The site on phosphoribosylglycinamide formyltransferase from Haemophilus influenzae posed a problem of mixed chemistry. A loop bearing proline and phenylalanine lay at one end, a patch of leucine and tryptophan at the other, and charged groups and glutamines ran between and around them. A partner had to cover nonpolar surface while accommodating polar groups that water would otherwise satisfy.

Target sequence: MKKIAVLISGQGTNLQTIIDACHSGDIPAKIACVISNKADAYGLVRAKQAQIPQAVFLRKNFSNNLEMDDAIGDYLQSLAVDLIVLAGYMKILTPKFTQRFAGKILNIHPSLLPKYAGLNTYQRAIEAGDNEHGTTVHFVNEEVDGGAIVLQAKVPIFPEDSIEEVEARTREQEYQIYPLVIKWFTEGRLRLKDNLAYLDGKALPKSGYANE

Starting minibinder, 81 residues: QLEEIKKDIKEIYKFIKEEAKPSDAKEIKEELEKILYRLANSFVKALMEGEDFEKYKKIKKEYKKEADKLDEAMNELRKLA

Backbone model:
């Protein structure tokens, strides 16, 4: 049984989806801990209700980001965590941390990467007049939103859509694809090699959803 | 389940292209969103049941074909409005 850790900063809606998928057996893994960098993150309530150990690492308790990440990394190693799942974790991981756990960190980003790396993706896509948006599950490396893409889901943008409408549509897709990718990893089917994702020993498309 | 989704995609595309009026746009948007959810859910469930890369490729190819048709329907809605 693989052990995963989920890192959050806020509401934890993706965390809840992952909790549910582990509980149902869809993901053959145990959530060993939920980590937050915010004491008031609602995701911590979700972890408590599911009887999952939680830990809070506050930036103010460390001299710098490196010491904070080292402490998180030591905690994760003490639990023998196999996979680190970023689910709304709003702190950039240090290069040392990403190297320490190379090939073992997944993130979900609300854009069709490489488009709209960084923040405010819904607003940026709408203001650009895009007809579509989406979400990307990727391995994490030292580059912000730059690691190997595993799976993307595309959603439409319609005229007169609000940011909230596009966000809700995108989040529904996130709830579908993130548990699937985590399942692939925990079954030993998904691996990172040479900055490219492999499923069952075969390379996945480098540019994601529409590559075929 | 996928066969019902395929049928619904075909029917809504035809309706949008041949019969729909601009006043129908909100209802059509809602129906397209429902179909998108059903397609995505069906896709993920099929991949969760798949055990190897050959099944992944087969499922992905089949669902991409339908996703492309749904995209065409969405584009027809944009022309309508």
């Amino acid at each position: 049984m693989k052990k995963i850790a989920v890192l959050i900063s806020g509401q934890g809606t993706n965390l809840q989806t992952i909790i549910d998928a582990c509980h149902s057996g869809d993901i053959p893994a145990k959530i060993a801990c939920v980590i937050s960098n915010k004491a008031d993150a609602y995701g911590l309530v979700r972890a408590k209700q599911a009887q999952i150990p939680q830990a809070v690492f506050l930036r103010k308790n460390f001299s710098n980001n490196l010491e904070m990440d080292d402490a998180i990394g030591d905690y994760l190693q003490s639990l023998a965590v196999d996979l680190i799942v970023l689910a709304g974790y709003m702190k950039i991981l240090t290069p040392k941390f990403t190297q320490r756990f190379a090939g073992k960190i997944l993130n979900i980003h609300p854009s069709l990467l490489p488009k709209y790396a960084g923040l405010n993706t819904y607003q940026r896509a709408i203001e650009a007049g895009d007809n579509e948006h989406g979400t990307t599950v990727h391995f994490v490396n030292e580059e912000v939103d730059g690691g190997a893409i595993v799976l993307q889901a595309k959603v439409p943008i319609f005229p007169e859509d609000s940011i909230e409408e596009v966000e809700a549509r995108t989040r529904e897709q996130e709830y579908q694809i993130y548990p699937l990718v985590i399942k692939w990893f925990t079954e030993g089917r998904l691996r990172l090699k040479d900055n490219l994702a492999y499923l069952d020993g075969k390379a996945l498309p480098k540019s994601g959803y529409a590559n075929e | 389940q996928l066969e019902e989704i395929k049928k619904d995609i075909k029917e809504i595309y035809k309706f949008i292209k041949e019969e729909a009026k601009p006043s129908d746009a909100k209802e059509i948007k809602e129906e397209l969103e429902k179909i998108l959810y059903r397609l995505a859910n069906s896709f993920v469930k099929a991949l969760m049941e798949g055990e190897d890369f050959e099944k992944y490729k087969k499922i992905k190819k089949e669902y991409k074909k339908e996703a492309d048709k749904l995209d065409e329907a969405m584009n027809e809605l944009r022309k309508l409005a």

The binder met this site with its second and third helices, and each variant was compared with the incumbent, the best design up to that point. All structures and binding effects were computed, not measured, and may be mistaken.

## Variant 1: L36H

The replacement L36H, in the second helix, was predicted to strengthen binding and became the incumbent. Leucine had rested against the target's Pro156. Histidine kept that contact, reached Val155 and hydrogen-bonded to the backbone of Lys154. A ring with polar nitrogens plausibly suited a strand that offered both nonpolar side chains and accessible backbone.

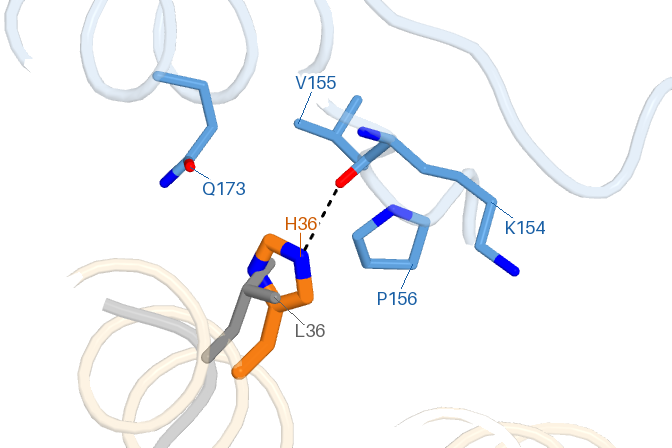
L36H beside target Lys154, Val155 and Pro156, with the old side chain in gray, the new in orange and target residues in blue. The close-ups each come from a single predicted structure, whose polar contacts are dashed; a bond that most other predictions lack is treated as absent in the text.

## Variant 2: N41Q

N41Q, farther along the helix, left the ranking about the same and was not kept. Like asparagine, glutamine lay against the target's Gln176, now with a backbone hydrogen bond as well. The position apparently tolerated a longer amide without profiting from it.

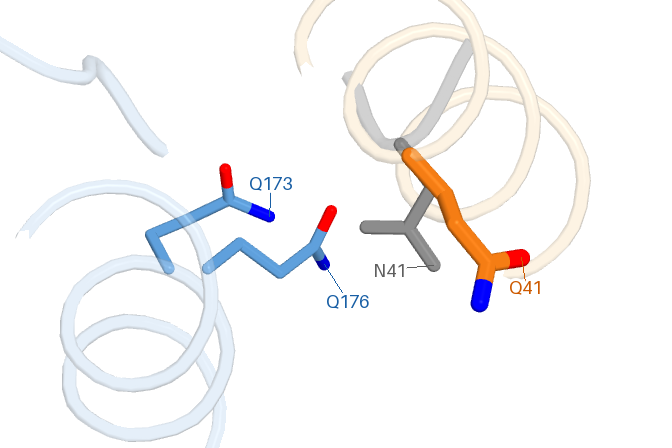
N41Q with target Gln173 and Gln176.

## Variant 3: M74Q

The calculation was indifferent to M74Q in the third helix, so methionine stayed. It had touched the target's Pro156 and Phe158; glutamine retained Phe158 and hydrogen-bonded to the backbones of Asn131 and Ile157. Meanwhile the binder's His36 lost its hydrogen bond, so gains and losses may have cancelled.

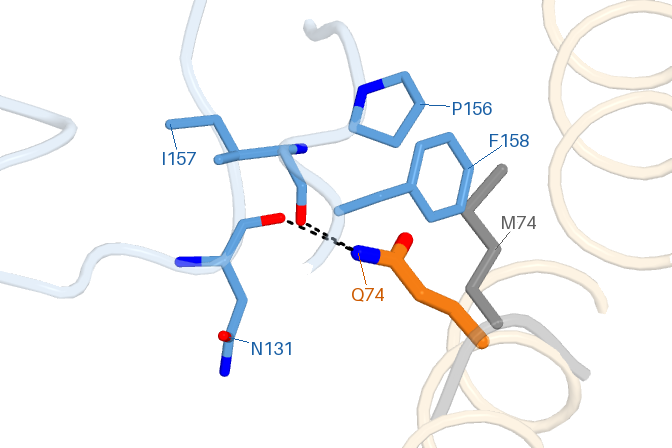
M74Q among target Asn131, Pro156, Ile157 and Phe158.

## Variant 4: Y37S

Y37S gave a better predicted binder and joined His36 in the incumbent. Tyrosine had leaned from the second helix onto the target's Glu172, whereas serine hydrogen-bonded to it. The binder's Asn41 also gained a hydrogen bond to target Gln173. A small hydroxyl group may have suited the carboxylate better than a bulky ring that screened it from water.

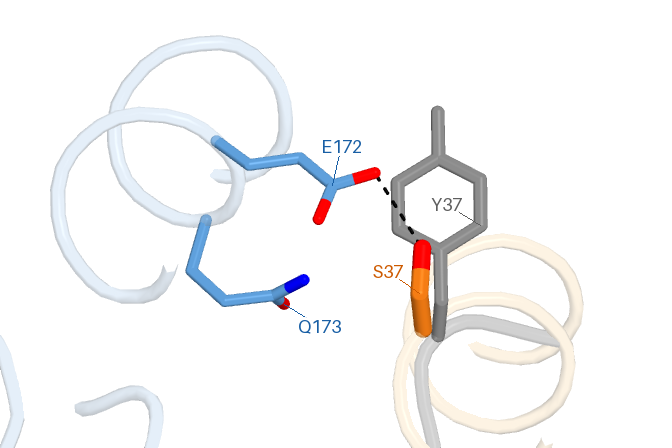
Y37S next to target Glu172 and Gln173.

## Variant 5: K60Y

With K60Y, in the third helix, predicted binding was essentially unchanged, and the incumbent stood. Lysine had formed a salt bridge with the target's Glu212 and a hydrogen bond to the backbone of Tyr209. Tyrosine still touched Tyr209 but exchanged those polar links for a backbone hydrogen bond with Asn211, seemingly an even trade.

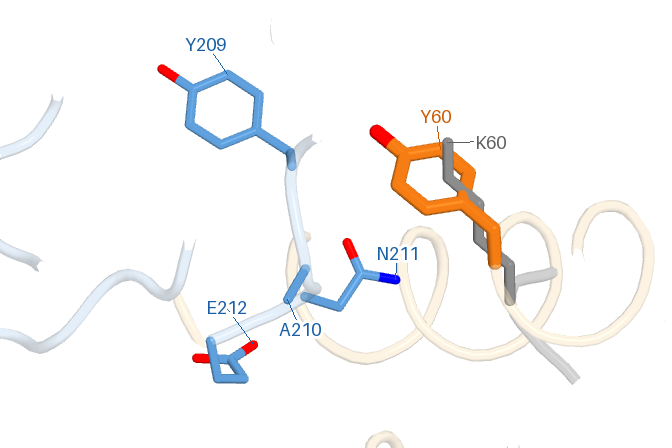
K60Y alongside target Tyr209, Ala210, Asn211 and Glu212.

## Variant 6: H36M

H36M ranked far lower and was discarded. Methionine contacted the target's Pro156 and Arg169 but gave up Val155 and the hydrogen bond to Lys154, while the binder's Ser37 lost its bond to target Glu172. A flexible thioether may have seated this stretch of helix less well. The Lys154 bond alone was an unlikely explanation, since M74Q had lost it without penalty.

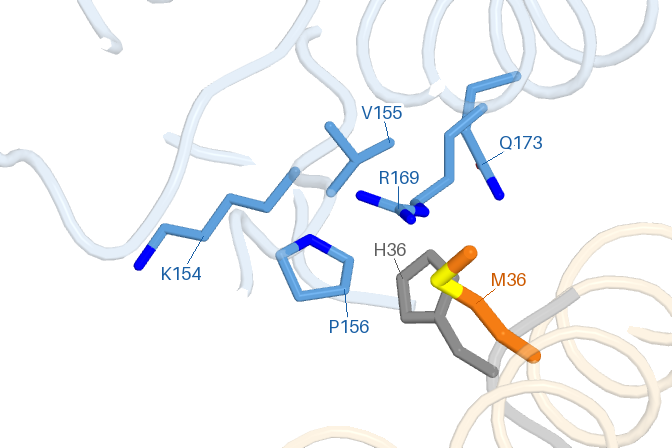
H36M with target Lys154, Val155, Pro156 and Arg169.

## Variant 7: H36F, E51K, Y56L

Together, H36F, E51K and Y56L ranked about level with the incumbent and were not adopted. Phenylalanine lacked histidine's hydrogen bond but covered the target's Val155, Pro156, Arg169 and Gln173. In the binder's loop, Lys51 only grazed target Arg189, as glutamate had. Leucine preserved much of tyrosine's packing, on target Trp184, Leu199 and Tyr209, without its hydrogen bonds to Trp184 and Arg189. Packing may have offset the polar losses, but the individual effects could not be separated.

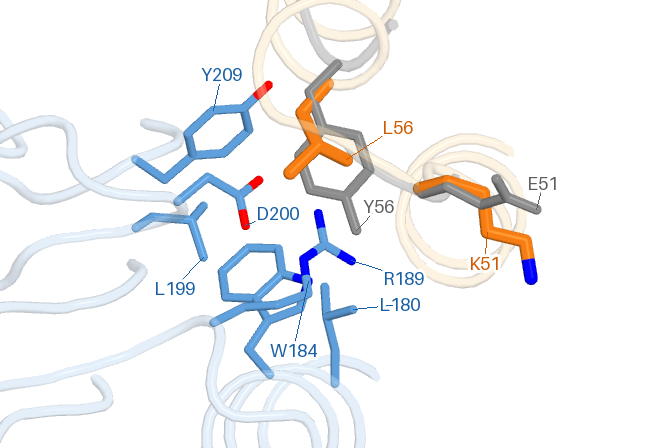
Y56L and E51K near target Trp184, Arg189, Leu199 and Tyr209.

## Variant 8: E51R

The calculation disfavored E51R, and glutamate was retained. Where glutamate had scarcely reached the target, arginine formed a salt bridge with target Glu187 but also approached the positive charge of Lys183. That repulsion may have outweighed the new ion pair.

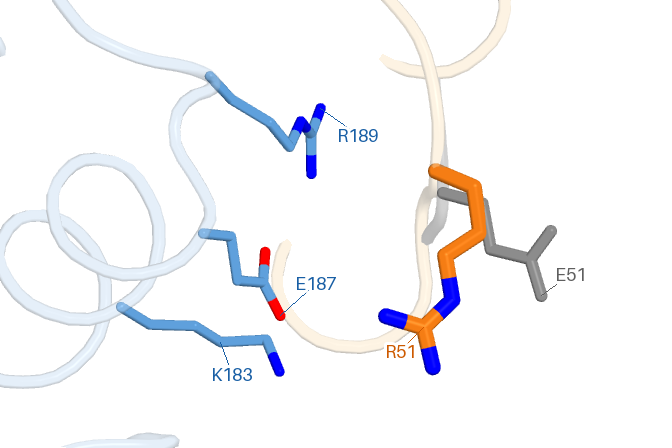
E51R with target Lys183, Glu187 and Arg189.

## Variant 9: V44Q

V44Q, in the second helix, was predicted to weaken binding greatly and was dropped. Valine had nestled against the target's Gln176 and Leu180. Glutamine kept Gln176, touched Ile177 and hydrogen-bonded to Gln173, but left Leu180. The new bond probably could not repay the lost hydrophobic contact and the cost of stripping water from an amide.

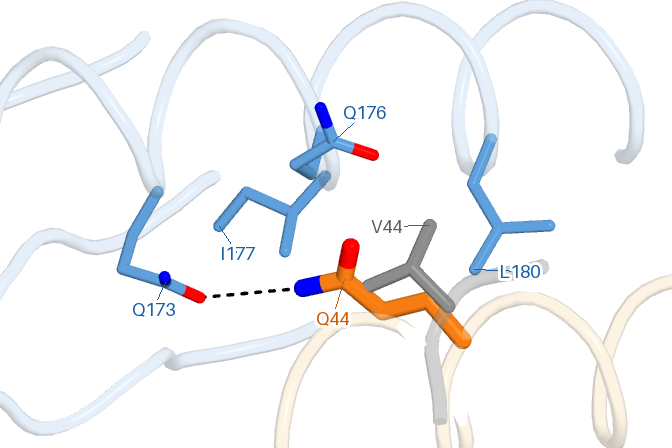
V44Q facing target Gln173, Gln176, Ile177 and Leu180.

## Variant 10: K29Y

K29Y produced a far poorer predicted binder and was set aside. From the second helix, lysine had lain against the target's Phe158 and paired with Asp161 and Glu165. The tyrosine variant could not be placed reliably on the target, so its contacts offered no explanation. A rigid, bulky ring may simply have fitted this acidic corner badly.

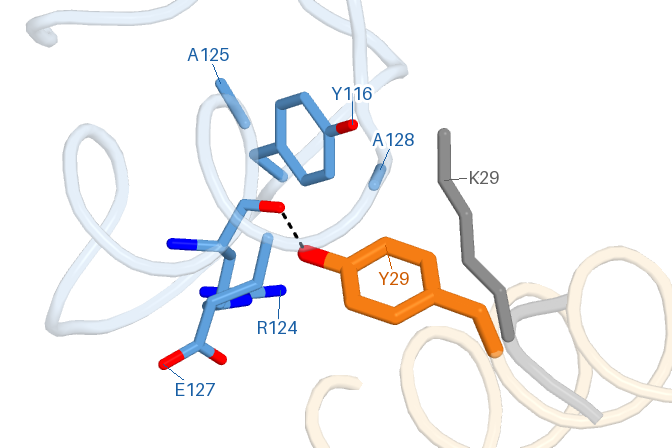
K29Y, with the old binder laid onto the new pose, near target Tyr116, Arg124 and Glu127.

## Variant 11: K60V

K60V was neither superior nor inferior by the score, and lysine remained. Valine kept contact with the target's Tyr209 while losing the hydrogen bond to its backbone and the salt bridge to Glu212. Taken with K60Y, this suggested that lysine's polar links were dispensable.

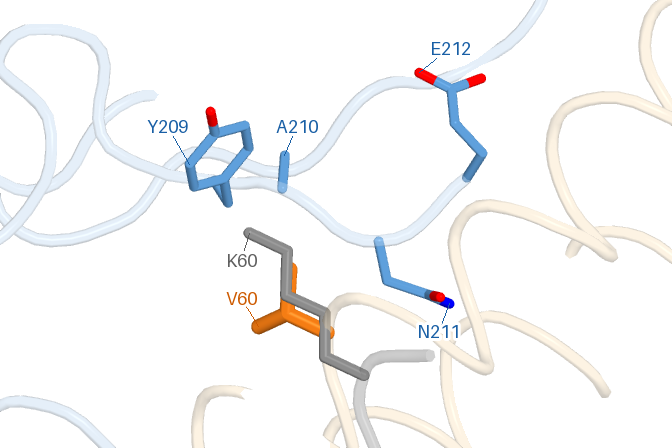
K60V beside target Tyr209 and Glu212.

## Variant 12: E33R, M48K, Y56I

The combination of E33R, M48K and Y56I was inferior by the score and went no further. The binder's Arg33 still touched target Arg169, but glutamate's salt bridge was gone. Lysine paired with target Asp26 at the expense of methionine's packing on Leu180 and Lys183. Of tyrosine's broad network, isoleucine retained only target Trp184. Any of these losses could have contributed.

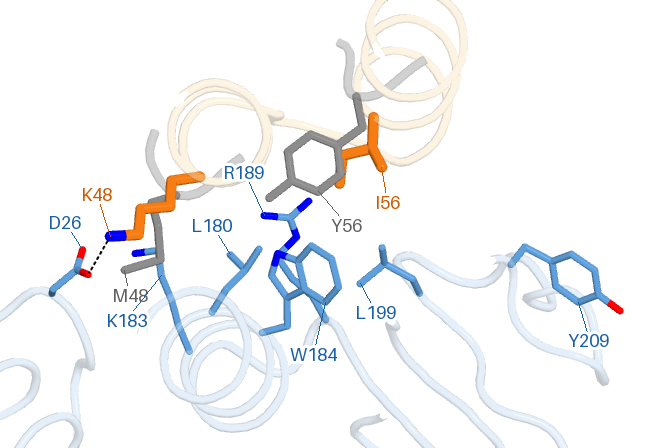
Y56I and M48K with target Asp26, Leu180, Lys183, Trp184 and Tyr209.

## Variant 13: N41F

N41F was strongly disfavored by the calculation, leaving the incumbent in place. Phenylalanine stayed against the target's Gln176 but could not reproduce asparagine's hydrogen bond to Gln173. Other variants had lost that bond harmlessly, so the likelier cause was a large nonpolar ring among amides, at a position where glutamine had been tolerated.

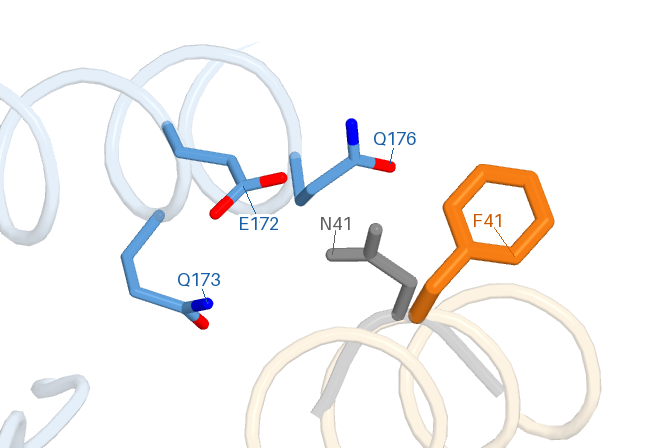
N41F opposite target Glu172, Gln173 and Gln176.

## Variant 14: K57E, L77Y, A81V

The variant carrying K57E, L77Y and A81V ranked higher, and all three replacements entered the incumbent. In the third helix, glutamate hydrogen-bonded to the target's Tyr209, which lysine had only brushed. Tyrosine kept leucine's contact with target Phe158 and added a hydrogen bond to Glu160. At the binder's C-terminus, valine reached target Pro159, where alanine had made no lasting contact. Each addition was chemically plausible, but none was tested alone.

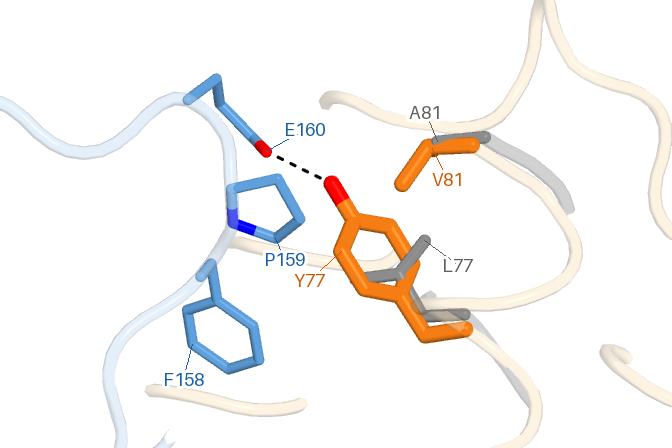
L77Y and A81V against target Phe158, Pro159 and Glu160.

## Variant 15: E51F

E51F made no appreciable difference to predicted binding and was not carried forward. Like glutamate, phenylalanine merely skirted the target's Arg189. From this loop position the ring apparently found no surface to cover.

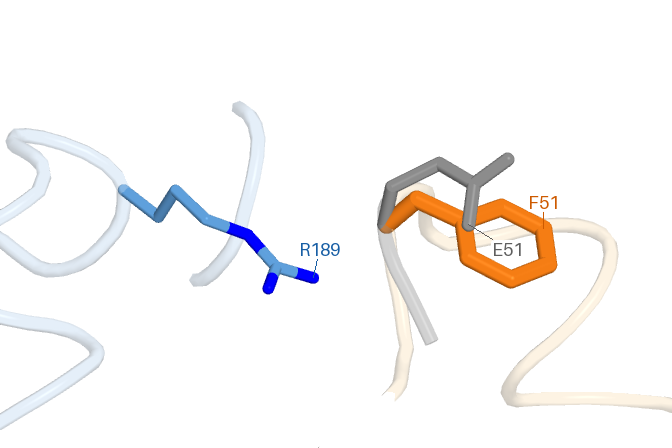
E51F near target Arg189.

## Variant 16: E33Q, H36D, E57L

E33Q, H36D and E57L jointly ranked about even with the incumbent, which stayed. Glutamine lost the salt bridge to the target's Arg169 but touched Phe158 and removed a negative charge from beside Asp161 and Glu165. Aspartate kept only target Pro156 among histidine's partners, and leucine lost glutamate's bond to target Tyr209. Relief of repulsion may have balanced these losses, though the contacts did not settle the matter.

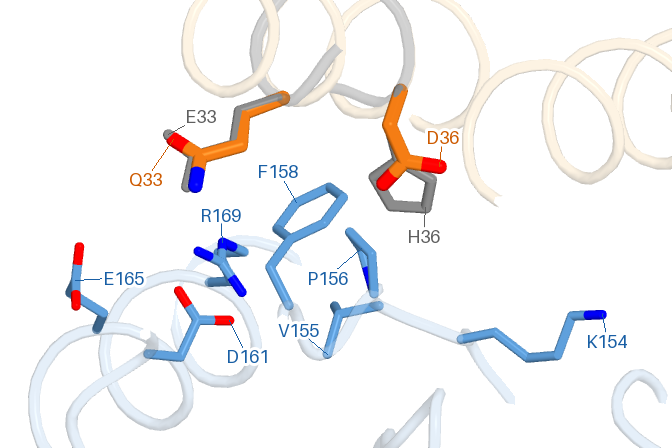
E33Q and H36D with target Pro156, Phe158, Asp161, Glu165 and Arg169.

## Variant 17: K29M

By the score, K29M was comparable to the incumbent and did not displace it. Methionine kept lysine's contact with the target's Phe158, losing the salt bridges to Glu160, Asp161 and Glu165 along with the repulsion from Arg169. Positive charge thus appeared optional, which pointed to shape as the difficulty with K29Y.

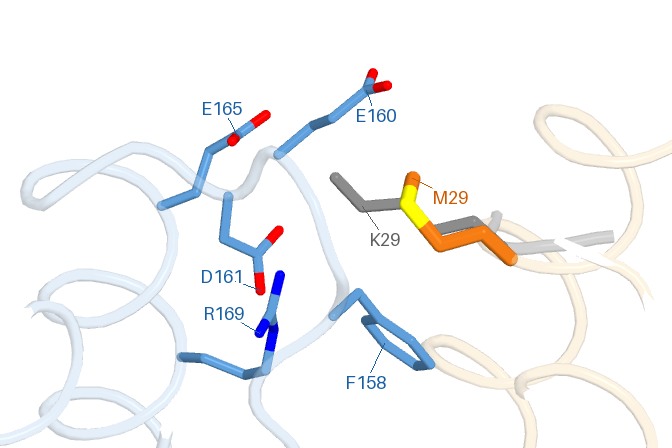
K29M among target Phe158, Glu160, Asp161, Glu165 and Arg169.

## The resulting design

The best design carried L36H, Y37S, K57E, L77Y and A81V. It ranked far higher than the start, and its interface was modelled with confidence.

Final sequence: QLEEIKKDIKEIYKFIKEEAKPSDAKEIKEELEKIHSRLANSFVKALMEGEDFEKYEKIKKEYKKEADKLDEAMNEYRKLV

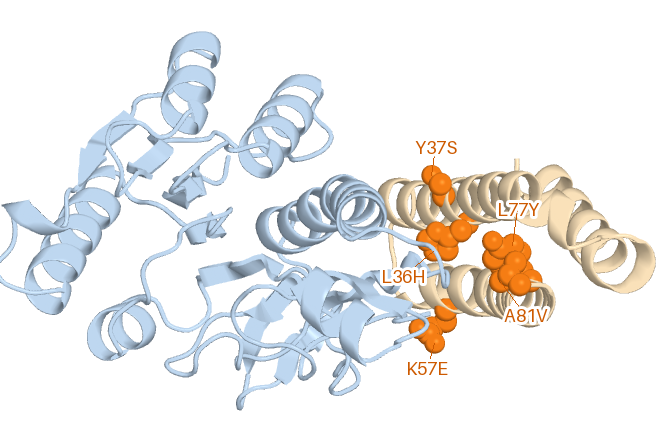
The final complex, with the target in pale blue, the binder in pale orange and side chains that differ from the start as orange spheres.

The predictions favored nonpolar contact at both ends of the site. The binder's Leu32, Met74, Tyr77 and Val81 covered the target's Pro156, Phe158 and Pro159, while binder Arg78 hydrogen-bonded to nearby backbone. At the other end, binder Val44, Leu47 and Met48 gathered around target Leu180, and binder Phe53 and Tyr56 met target Leu199 and Tyr209. Compact, nonpolar valine was much preferred to glutamine at binder position 44.

Between these patches, the calculation favored modest polar side chains on the binder: histidine at 36, an amide at 41 and serine at 37, although the serine's hydrogen bond was not evident in the final model. Phenylalanine and aspartate at 36 were tolerated alongside other replacements but never tested alone. Position 29 accepted a slender, flexible chain against target Phe158, and position 60 was permissive.

The predictions argued against an aromatic ring at binder position 29 or 41, methionine at 36, and arginine at 51, where it approached target Lys183. They also cautioned against trading the hydrophobic cover of target Leu180 for a new hydrogen bond or salt bridge.